Point mutations in a nanobody against an MmcQ/YjbR family protein

The target is a bacterial MmcQ/YjbR family DNA-binding protein.

Target sequence: MRANDFRRIALRMTDAIEGAHMGHPDFRVNGRIFATLHPDNKYGMVKLTPDAQQKFVRENPSSFTPENGAWGRQGCTRVQLTAVDEDTLGEAMTLAWQDAVKKRAAGRSKIKRPASPRRPSRKR

Starting nanobody, numbered sequentially rather than by an antibody scheme: QVQLQESGGGLVQAGGSLRLSCAASGNTFLIGIMGWYRQAPGKEREFVAGIEGDYKKYADSVKGRFTISRDNAKNTVYLQMNSLKPEDTAVYYCAALNVRDMELYWGQGTQVTVSS

The predicted pose of the binder on its target:
């Protein structure tokens, strides 16, 4: 798959928007990043739970590897775009999106950050 | 939990220089990337510079004039601002991406005012 395929799949997630953090493209739901594209357009990243990451890496070792250091330990999972198929990436992307939505709902008692570009969101 | 504290802002003449510092504290091992944003009155907050490992990125409007750097032993990121222009006037915010929750954490900001 190519970077534009990754982007298309990420933006199909409900309420997903494309943004950037520190100049790096990212995909967000309710202010939380669930996926990114690496600058070289060879890799994407999906933020999985550590348990989901372990499963994807074990079952699809040519397509999914943990990111380095603290990124990887927290579930940030590198996606080899040339190896991954659309259905597998779609599954991983859905789980990354679900985790971001779930964490947002759990932390919702914090209402706003001053001067944050973050959208005030509600989960139904 | 990560806390960010900016320092080094102030008033400077056009063409002058300032150095901003951002000290991180708390669970600093959760910081994946750090950088600087700025917000001028009536404008949206905009990206200035970011650093991740040895990789640095700059907004086009500051490239060649501003330099981001870090001191990992002090958990501190710096922004060296040279050849300052009145359009650089803004509140400058340190930001860090927390790798656990994938949210940007912000300092309280430091005012930079460039007079002509």
């Amino acid at each position: 798959m190519r970077a534009n395929d990754f982007r298309r799949i990420a933006l199909r997630m409900t309420d997903a928007i494309e943004g950037a953090h520190m100049g790096h493209p990212d995909f967000r739901v309710n202010g939380r990043i669930f996926a990114t594209l690496h600058p070289d357009n060879k890799y994407g990243m999906v933020k999985l739970t550590p348990d989901a990451q372990q499963k994807f890496v074990r079952e699809n070792p040519s397509s999914f590897t943990p990111e380095n250091g603290a990124w990887g330990r927290q579930g940030c999972t590198r996606v080899q775009l040339t190896a991954v198929d659309e259905d597998t990436l779609g599954e991983a992307m859905t789980l990354a999106w679900q985790d971001a939505v779930k964490k947002r709902a759990a932390g919702r008692s914090k209402i706003k950050r001053p001067a944050s570009p973050r959208r005030p969101s509600r989960k139904r | 939990q990560v806390q960010l504290q900016e320092s080094g802002g102030g008033l400077v003449q056009a063409g002058g220089s300032l150095r901003l510092s951002c000290a991180a504290s708390g669970n600093t091992f959760l910081i994946g990337i750090m950088g600087w944003y700025r917000q001028a009155p009536g404008k949206e907050r905009e990206f200035v510079a970011g650093i991740e490992g040895d990789y640095k990125k700059y907004a086009d409007s500051v490239k060649g004039r501003f330099t981001i750097s870090r001191d990992n032993a002090k958990n501190t990121v710096y922004l060296q601002m040279n050849s300052l222009k009145p359009e650089d006037t803004a509140v400058y915010y340190c930001a860090a991406l927390n790798v656990r929750d994938m949210e940007l954490y912000w300092g309280q900001g430091t005012q930079v005012t460039v007079s002509s």

All structures and outcomes described here are computed predictions, and none has been measured.

1. The first candidate combines G35Y in CDR1, where glycine grazes target M22, with Y105N in CDR3, where tyrosine has no steady contact. In simulations, it is predicted to bind as favorably as the starting design, which remains the template. Y35 packs against target H21 and M22, but binder Y37 loses its hold on M22, so gains and losses may cancel.

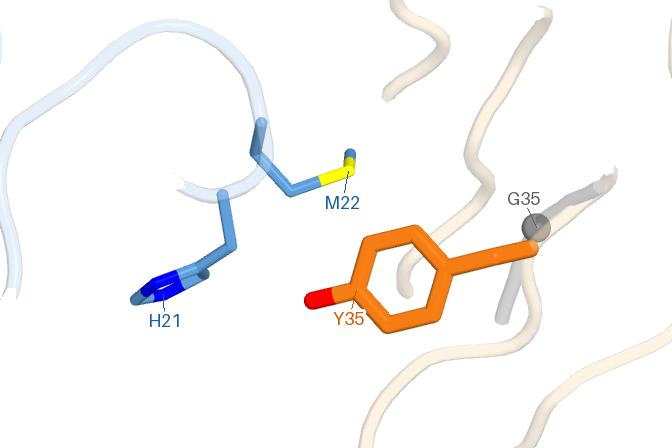
G35Y beside target H21 and M22, with the old side chain in gray, the new in orange and target residues in blue. Here and below, any dashes link polar atoms that lie close in one sampled model; the discussion ignores those that don't recur across predictions.

2. F29W enlarges a CDR1 residue that only brushes target A70. Once it is introduced, the nanobody is predicted to bind as before, and the template stays. Tryptophan makes the same marginal contact, suggesting that the extra ring has nothing to rest on.

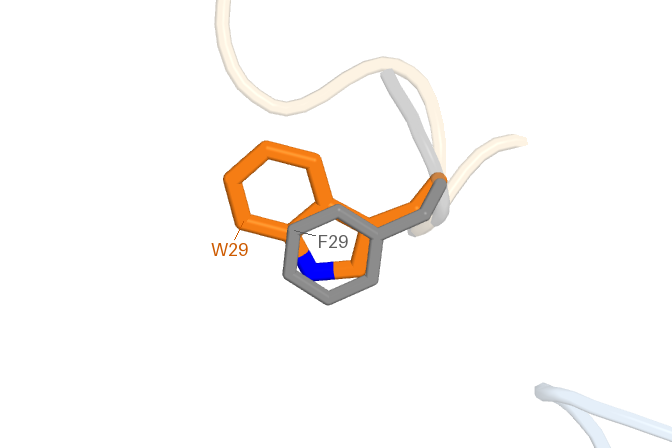
F29W, with no target residue near enough to draw.

3. G32I adds a side chain where CDR1 lightly touches target W71. The computed effect on binding is essentially nil, and the mutation is dropped. I32 packs against W71, but the pose shifts and binder Y37, F47 and Y55 lose packing, perhaps offsetting the gain.

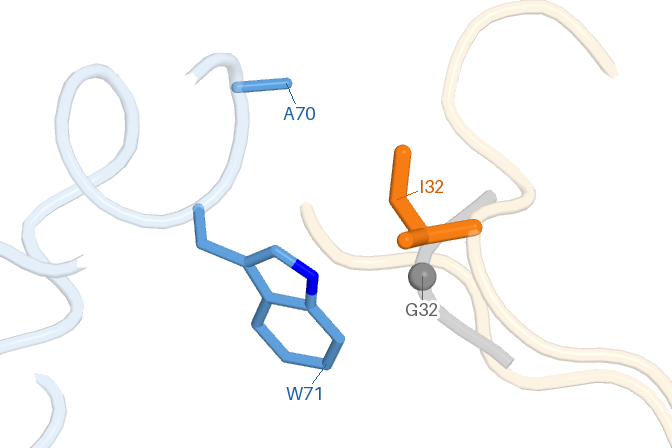
G32I with target A70 and W71.

4. This candidate pairs E52Q in CDR2 with M102I in CDR3. E52 hydrogen-bonds to target W71, while M102 lies against target I33, K47, W71 and C76 and forms a backbone-to-backbone hydrogen bond with that I33. The candidate is expected to bind less avidly and is rejected. No reliable pose emerges, and either the lost charge or the branched side chain could be responsible.

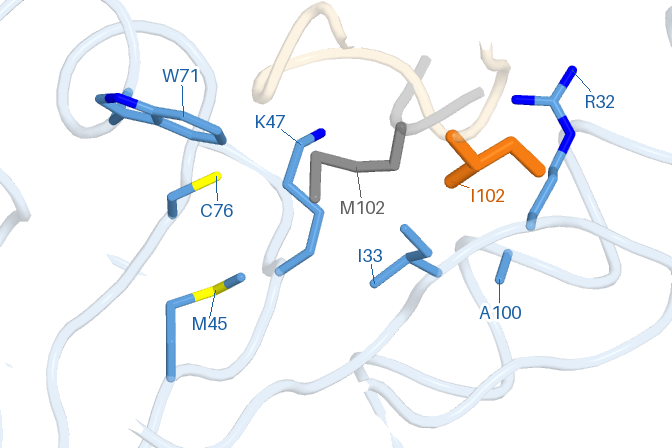
M102I, laid onto the earlier pose, among target I33, K47, W71 and C76.

5. M102R changes the same methionine alone. As a result, much predicted affinity is lost, and the template stands. The model cannot place the nanobody with confidence. Arginine probably fits poorly because it brings a positive charge into a largely nonpolar site beside target K47.

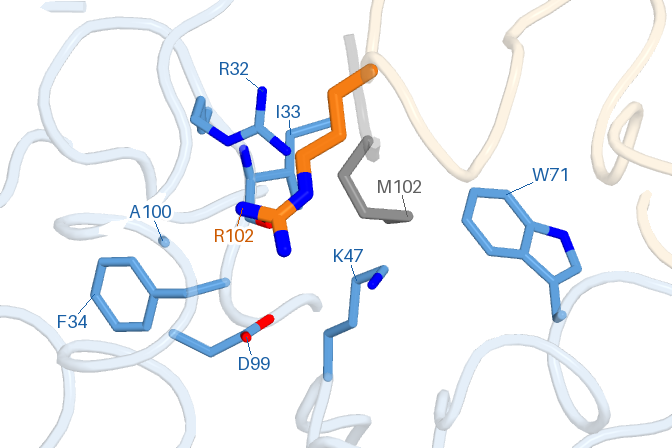
M102R near target R32, I33, K47 and W71.

6. F29S removes the CDR1 ring that skims target A70. Predicted binding holds, and the template is unchanged. Serine skims A70 too, and binder K57 gains a hydrogen bond to the backbone of target G23. Since large and small residues both serve, position 29 seems to contribute little.

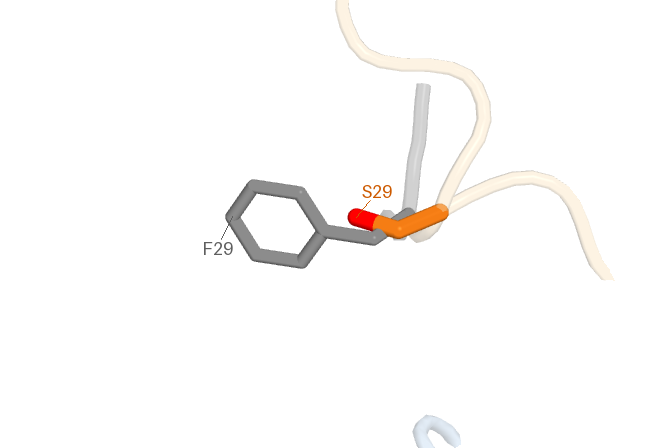
F29S, with no target residue within drawing range.

7. I33R replaces a CDR1 residue packed against target M22 and W71, and L104Y replaces a CDR3 residue just touching target M22 and R28. In simulations, this candidate is predicted to bind less favorably than the template, and it is discarded. There is no dependable pose to inspect. A charge between two nonpolar side chains is a plausible cause, although the mutations are not separated.

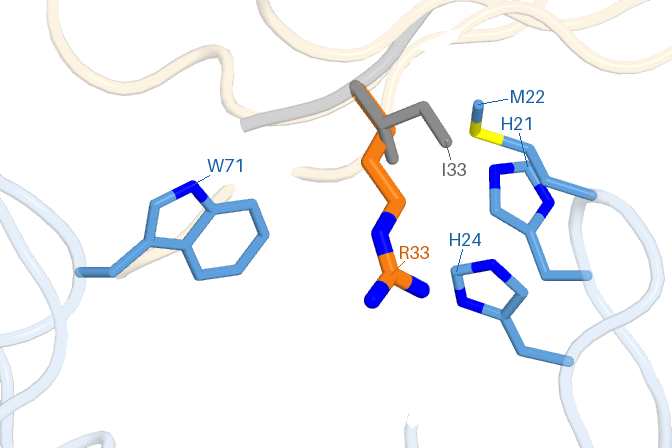
Binder I33R with target H21, M22, H24 and W71.

8. V99I and R100K alter neighbors in CDR3. V99 rests on target A70, W71 and Q74, while R100 touches Q74 and hydrogen-bonds through its backbone to target K47. With both adopted, the nanobody is predicted to bind more tightly, and this becomes the template. I99 keeps valine's partners, and K100 keeps the hydrogen bond but leaves Q74. The pose shifts, bringing binder E52 against W71 and binder K57 against target M22, at the cost of packing by binder Y37, F47 and Y55. Isoleucine may fill the helical surface better, but neither mutation can be credited alone.

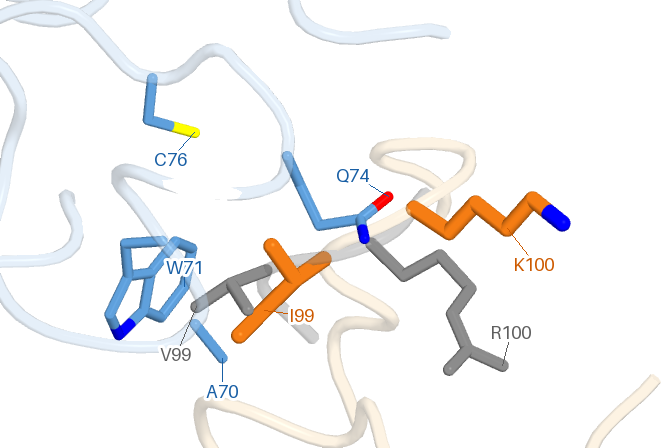
V99I and R100K with target A70, W71, Q74 and C76.

9. M102W puts a large ring in place of the methionine lying among target I33, K47, W71 and C76. Its computed effect is to reduce binding, so methionine stays. The nanobody docks differently, with W102 against target H21, I33, T36, M45 and W71, and the backbone hydrogen bond disappears. Together with candidates 4 and 5, this suggests a site that needs a side chain both nonpolar and slender.

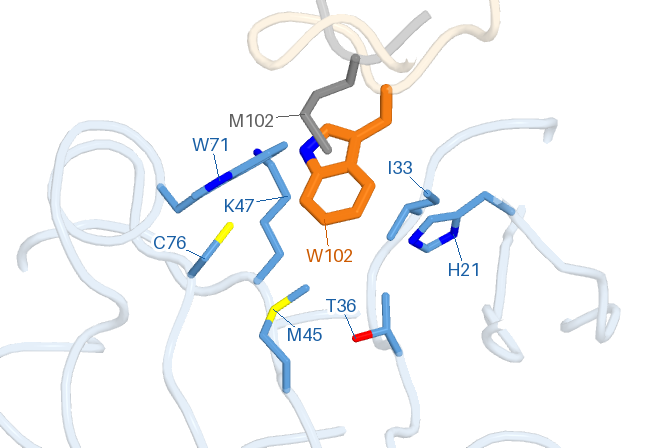
M102W, with the old binder laid onto the new pose, among target H21, I33, T36, M45 and W71.

10. D54G changes a CDR2 residue without steady contacts, and I99V restores valine against target A70, W71 and Q74. The model predicts less avid binding, and neither is kept. V99 has the same partners, but the pose shifts and binder K57 leaves target M22. This is consistent with a preference for isoleucine, though glycine could also loosen CDR2.

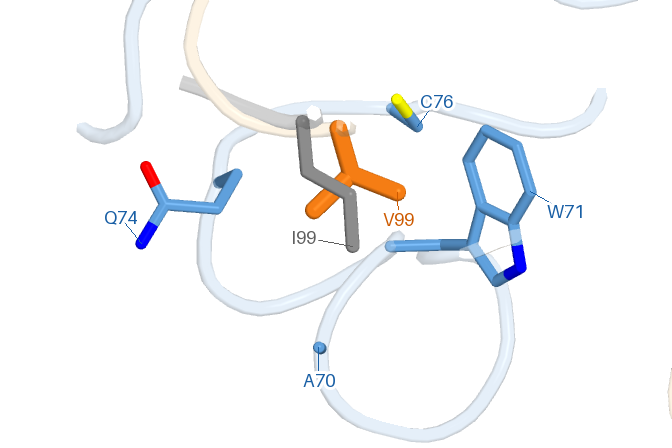
I99V with target A70, W71, Q74 and C76.

11. Y55E places an acid in CDR2, where tyrosine makes only glancing contact with target M22. Predicted affinity is neither gained nor lost, and the template stays. The pose shifts and E55 finds no steady partner, so the ring probably contributes little.

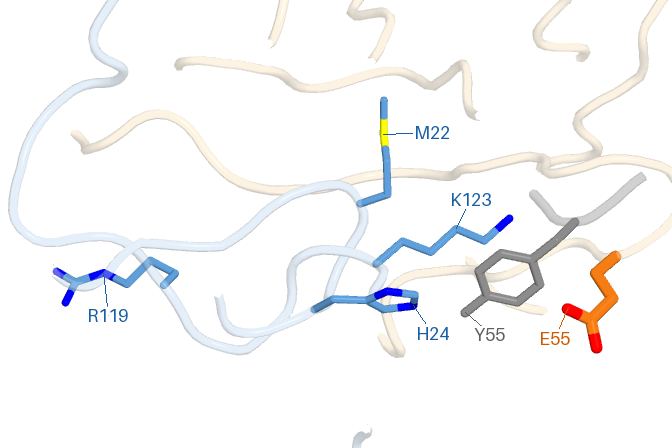
Y55E with target M22, H24, R119 and K123.

12. G32Y enlarges the CDR1 glycine grazing target W71, and Y105L replaces a CDR3 tyrosine that now packs against target I111. Modelled binding worsens, and both are dropped. Y32 packs on W71 and hydrogen-bonds to target E67, but L105 has no steady contact. In the shifted pose, binder E52 trades its hydrogen bond to W71 for one to target H24, and binder K57 leaves target M22. These losses may outweigh the new contacts.

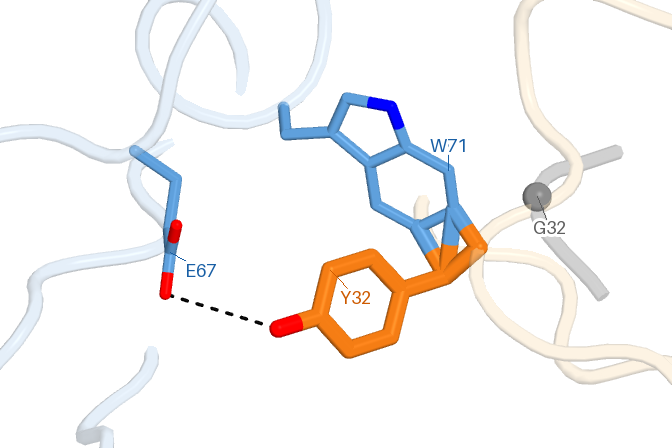
G32Y with target E67 and W71.

13. L97R replaces a CDR3 leucine resting on target W71. In simulations, this candidate is predicted to bind far less favorably than the template, and it is rejected. It yields no trustworthy pose, plausibly because a long, charged side chain is costly to bury where leucine covers the tryptophan ring.

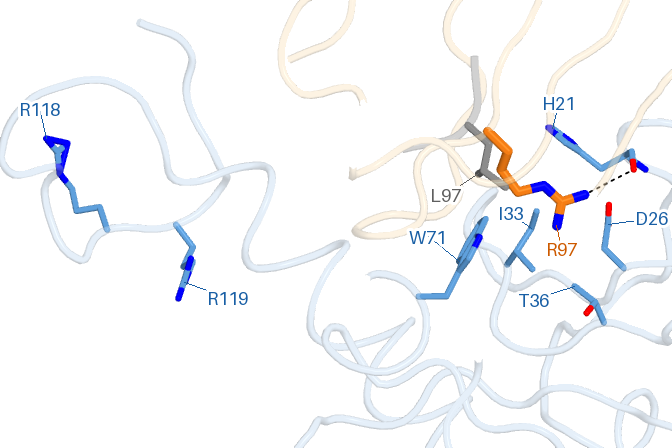
L97R near target H21, D26, I33, T36 and W71.

14. L30F enlarges a CDR1 residue touching target Q74, while Y105S removes the ring lying against target I111. Once both are introduced, the nanobody is expected to bind more loosely, so the template stands. The pose shifts, F30 still touches Q74, and S105 has no steady partner. Loss of the I111 contact, shared with candidate 12, may matter, but position 105 is never changed alone.

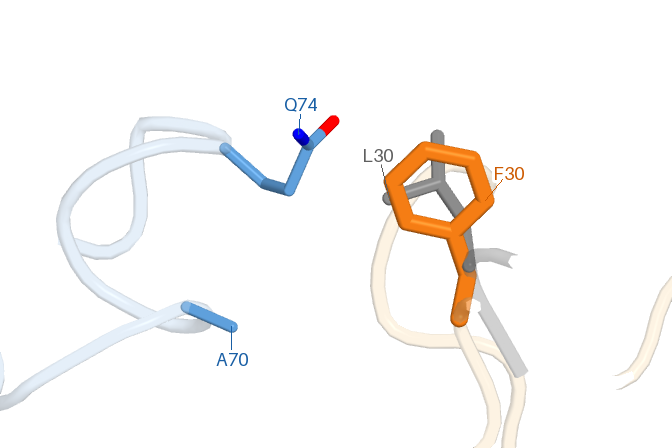
L30F with target A70 and Q74.

15. Y55Q substitutes a neutral amide for the CDR2 tyrosine brushing target M22. It does essentially nothing to predicted binding and is not retained. Q55 makes no lasting contact, while binder L97 reaches target H21 in a shifted pose. As with glutamate, the position appears tolerant.

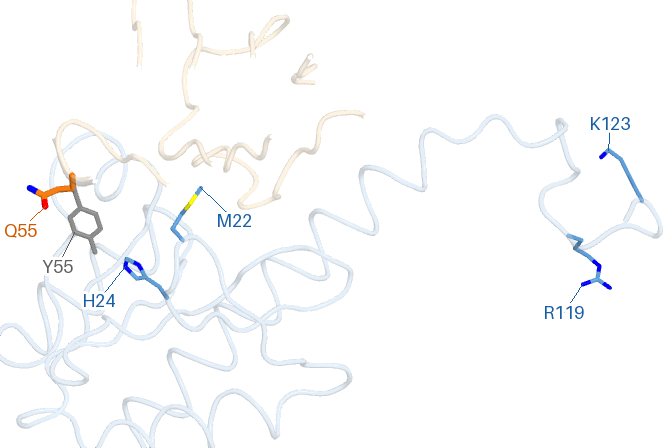
Y55Q with target M22, H24, R119 and K123.

16. E103A truncates a CDR3 glutamate that packs against target R32 and forms a salt bridge with it. With this mutation, the nanobody is expected to bind more avidly, and this becomes the template. The pose shifts, and A103 merely grazes target G31. The contacts do not explain the gain, although a salt bridge can cost as much in lost hydration and flexibility as it returns.

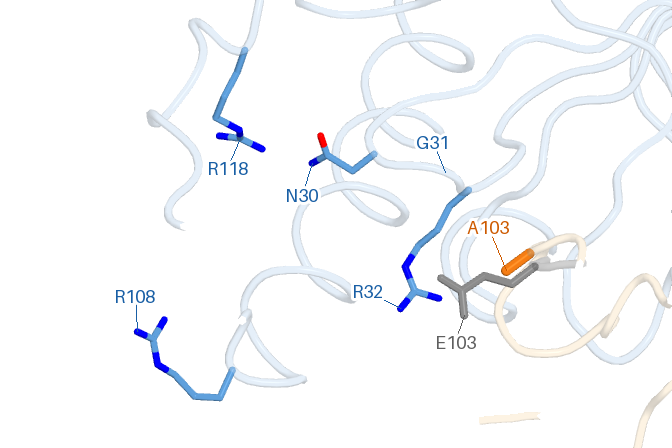
E103A with target N30, G31 and R32.

17. L104F enlarges a CDR3 leucine that now just reaches target R28. As a result, predicted affinity is gained, and the mutation is kept. F104 packs against target H21, R28 and I33, although binder K57 loses its hydrogen bond to the backbone of target M22. The flat ring probably covers strand surface that leucine leaves open. The similar tyrosine in candidate 7 came with I33R, so its own effect is unknown.

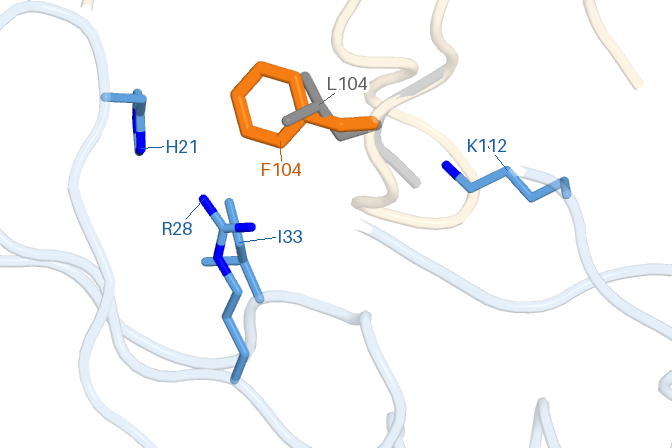
L104F, with the old binder laid onto the new pose, beside target H21, R28 and I33.

Candidate 17 is the best design overall, carrying V99I, R100K, E103A and L104F. It is predicted to bind far better than the starting nanobody, with a confidently modelled interface.

Final sequence: QVQLQESGGGLVQAGGSLRLSCAASGNTFLIGIMGWYRQAPGKEREFVAGIEGDYKKYADSVKGRFTISRDNAKNTVYLQMNSLKPEDTAVYYCAALNIKDMAFYWGQGTQVTVSS

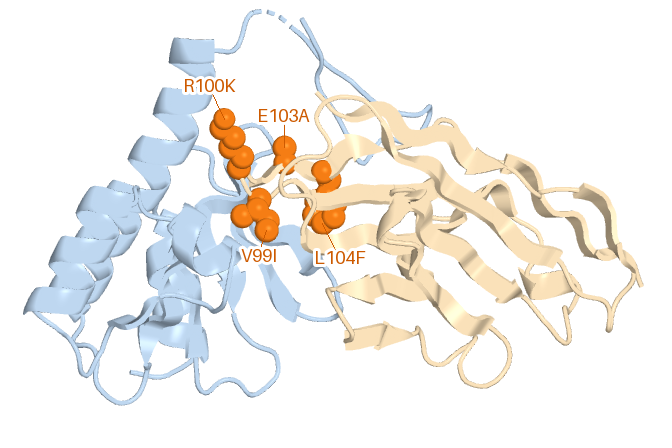
The final complex, with the target in pale blue, the binder in pale orange and the side chains that differ from the start as orange spheres.

The predictions favor a mostly nonpolar interface centered on target W71, which is contacted by binder I33, L97, I99 and M102 and hydrogen-bonded by binder E52. Position 102 is best served by flexible methionine, with its backbone paired to target I33. Isoleucine at 99, accompanied by lysine at 100, suits the helix bearing target A70 and Q74. Small alanine is preferred to glutamate at 103, and phenylalanine at 104 suits target H21, R28 and I33. Binder positions 29 and 55 tolerate varied side chains.

The predictions disfavor arginine at binder positions 97 and 102 and tryptophan at 102. Less certainly, since these mutations come only in pairs, they argue against arginine at binder position 33 and against replacing binder E52 or Y105. Added bulk at binder positions 32 and 35 makes new contacts but brings no predicted benefit in the candidates tried.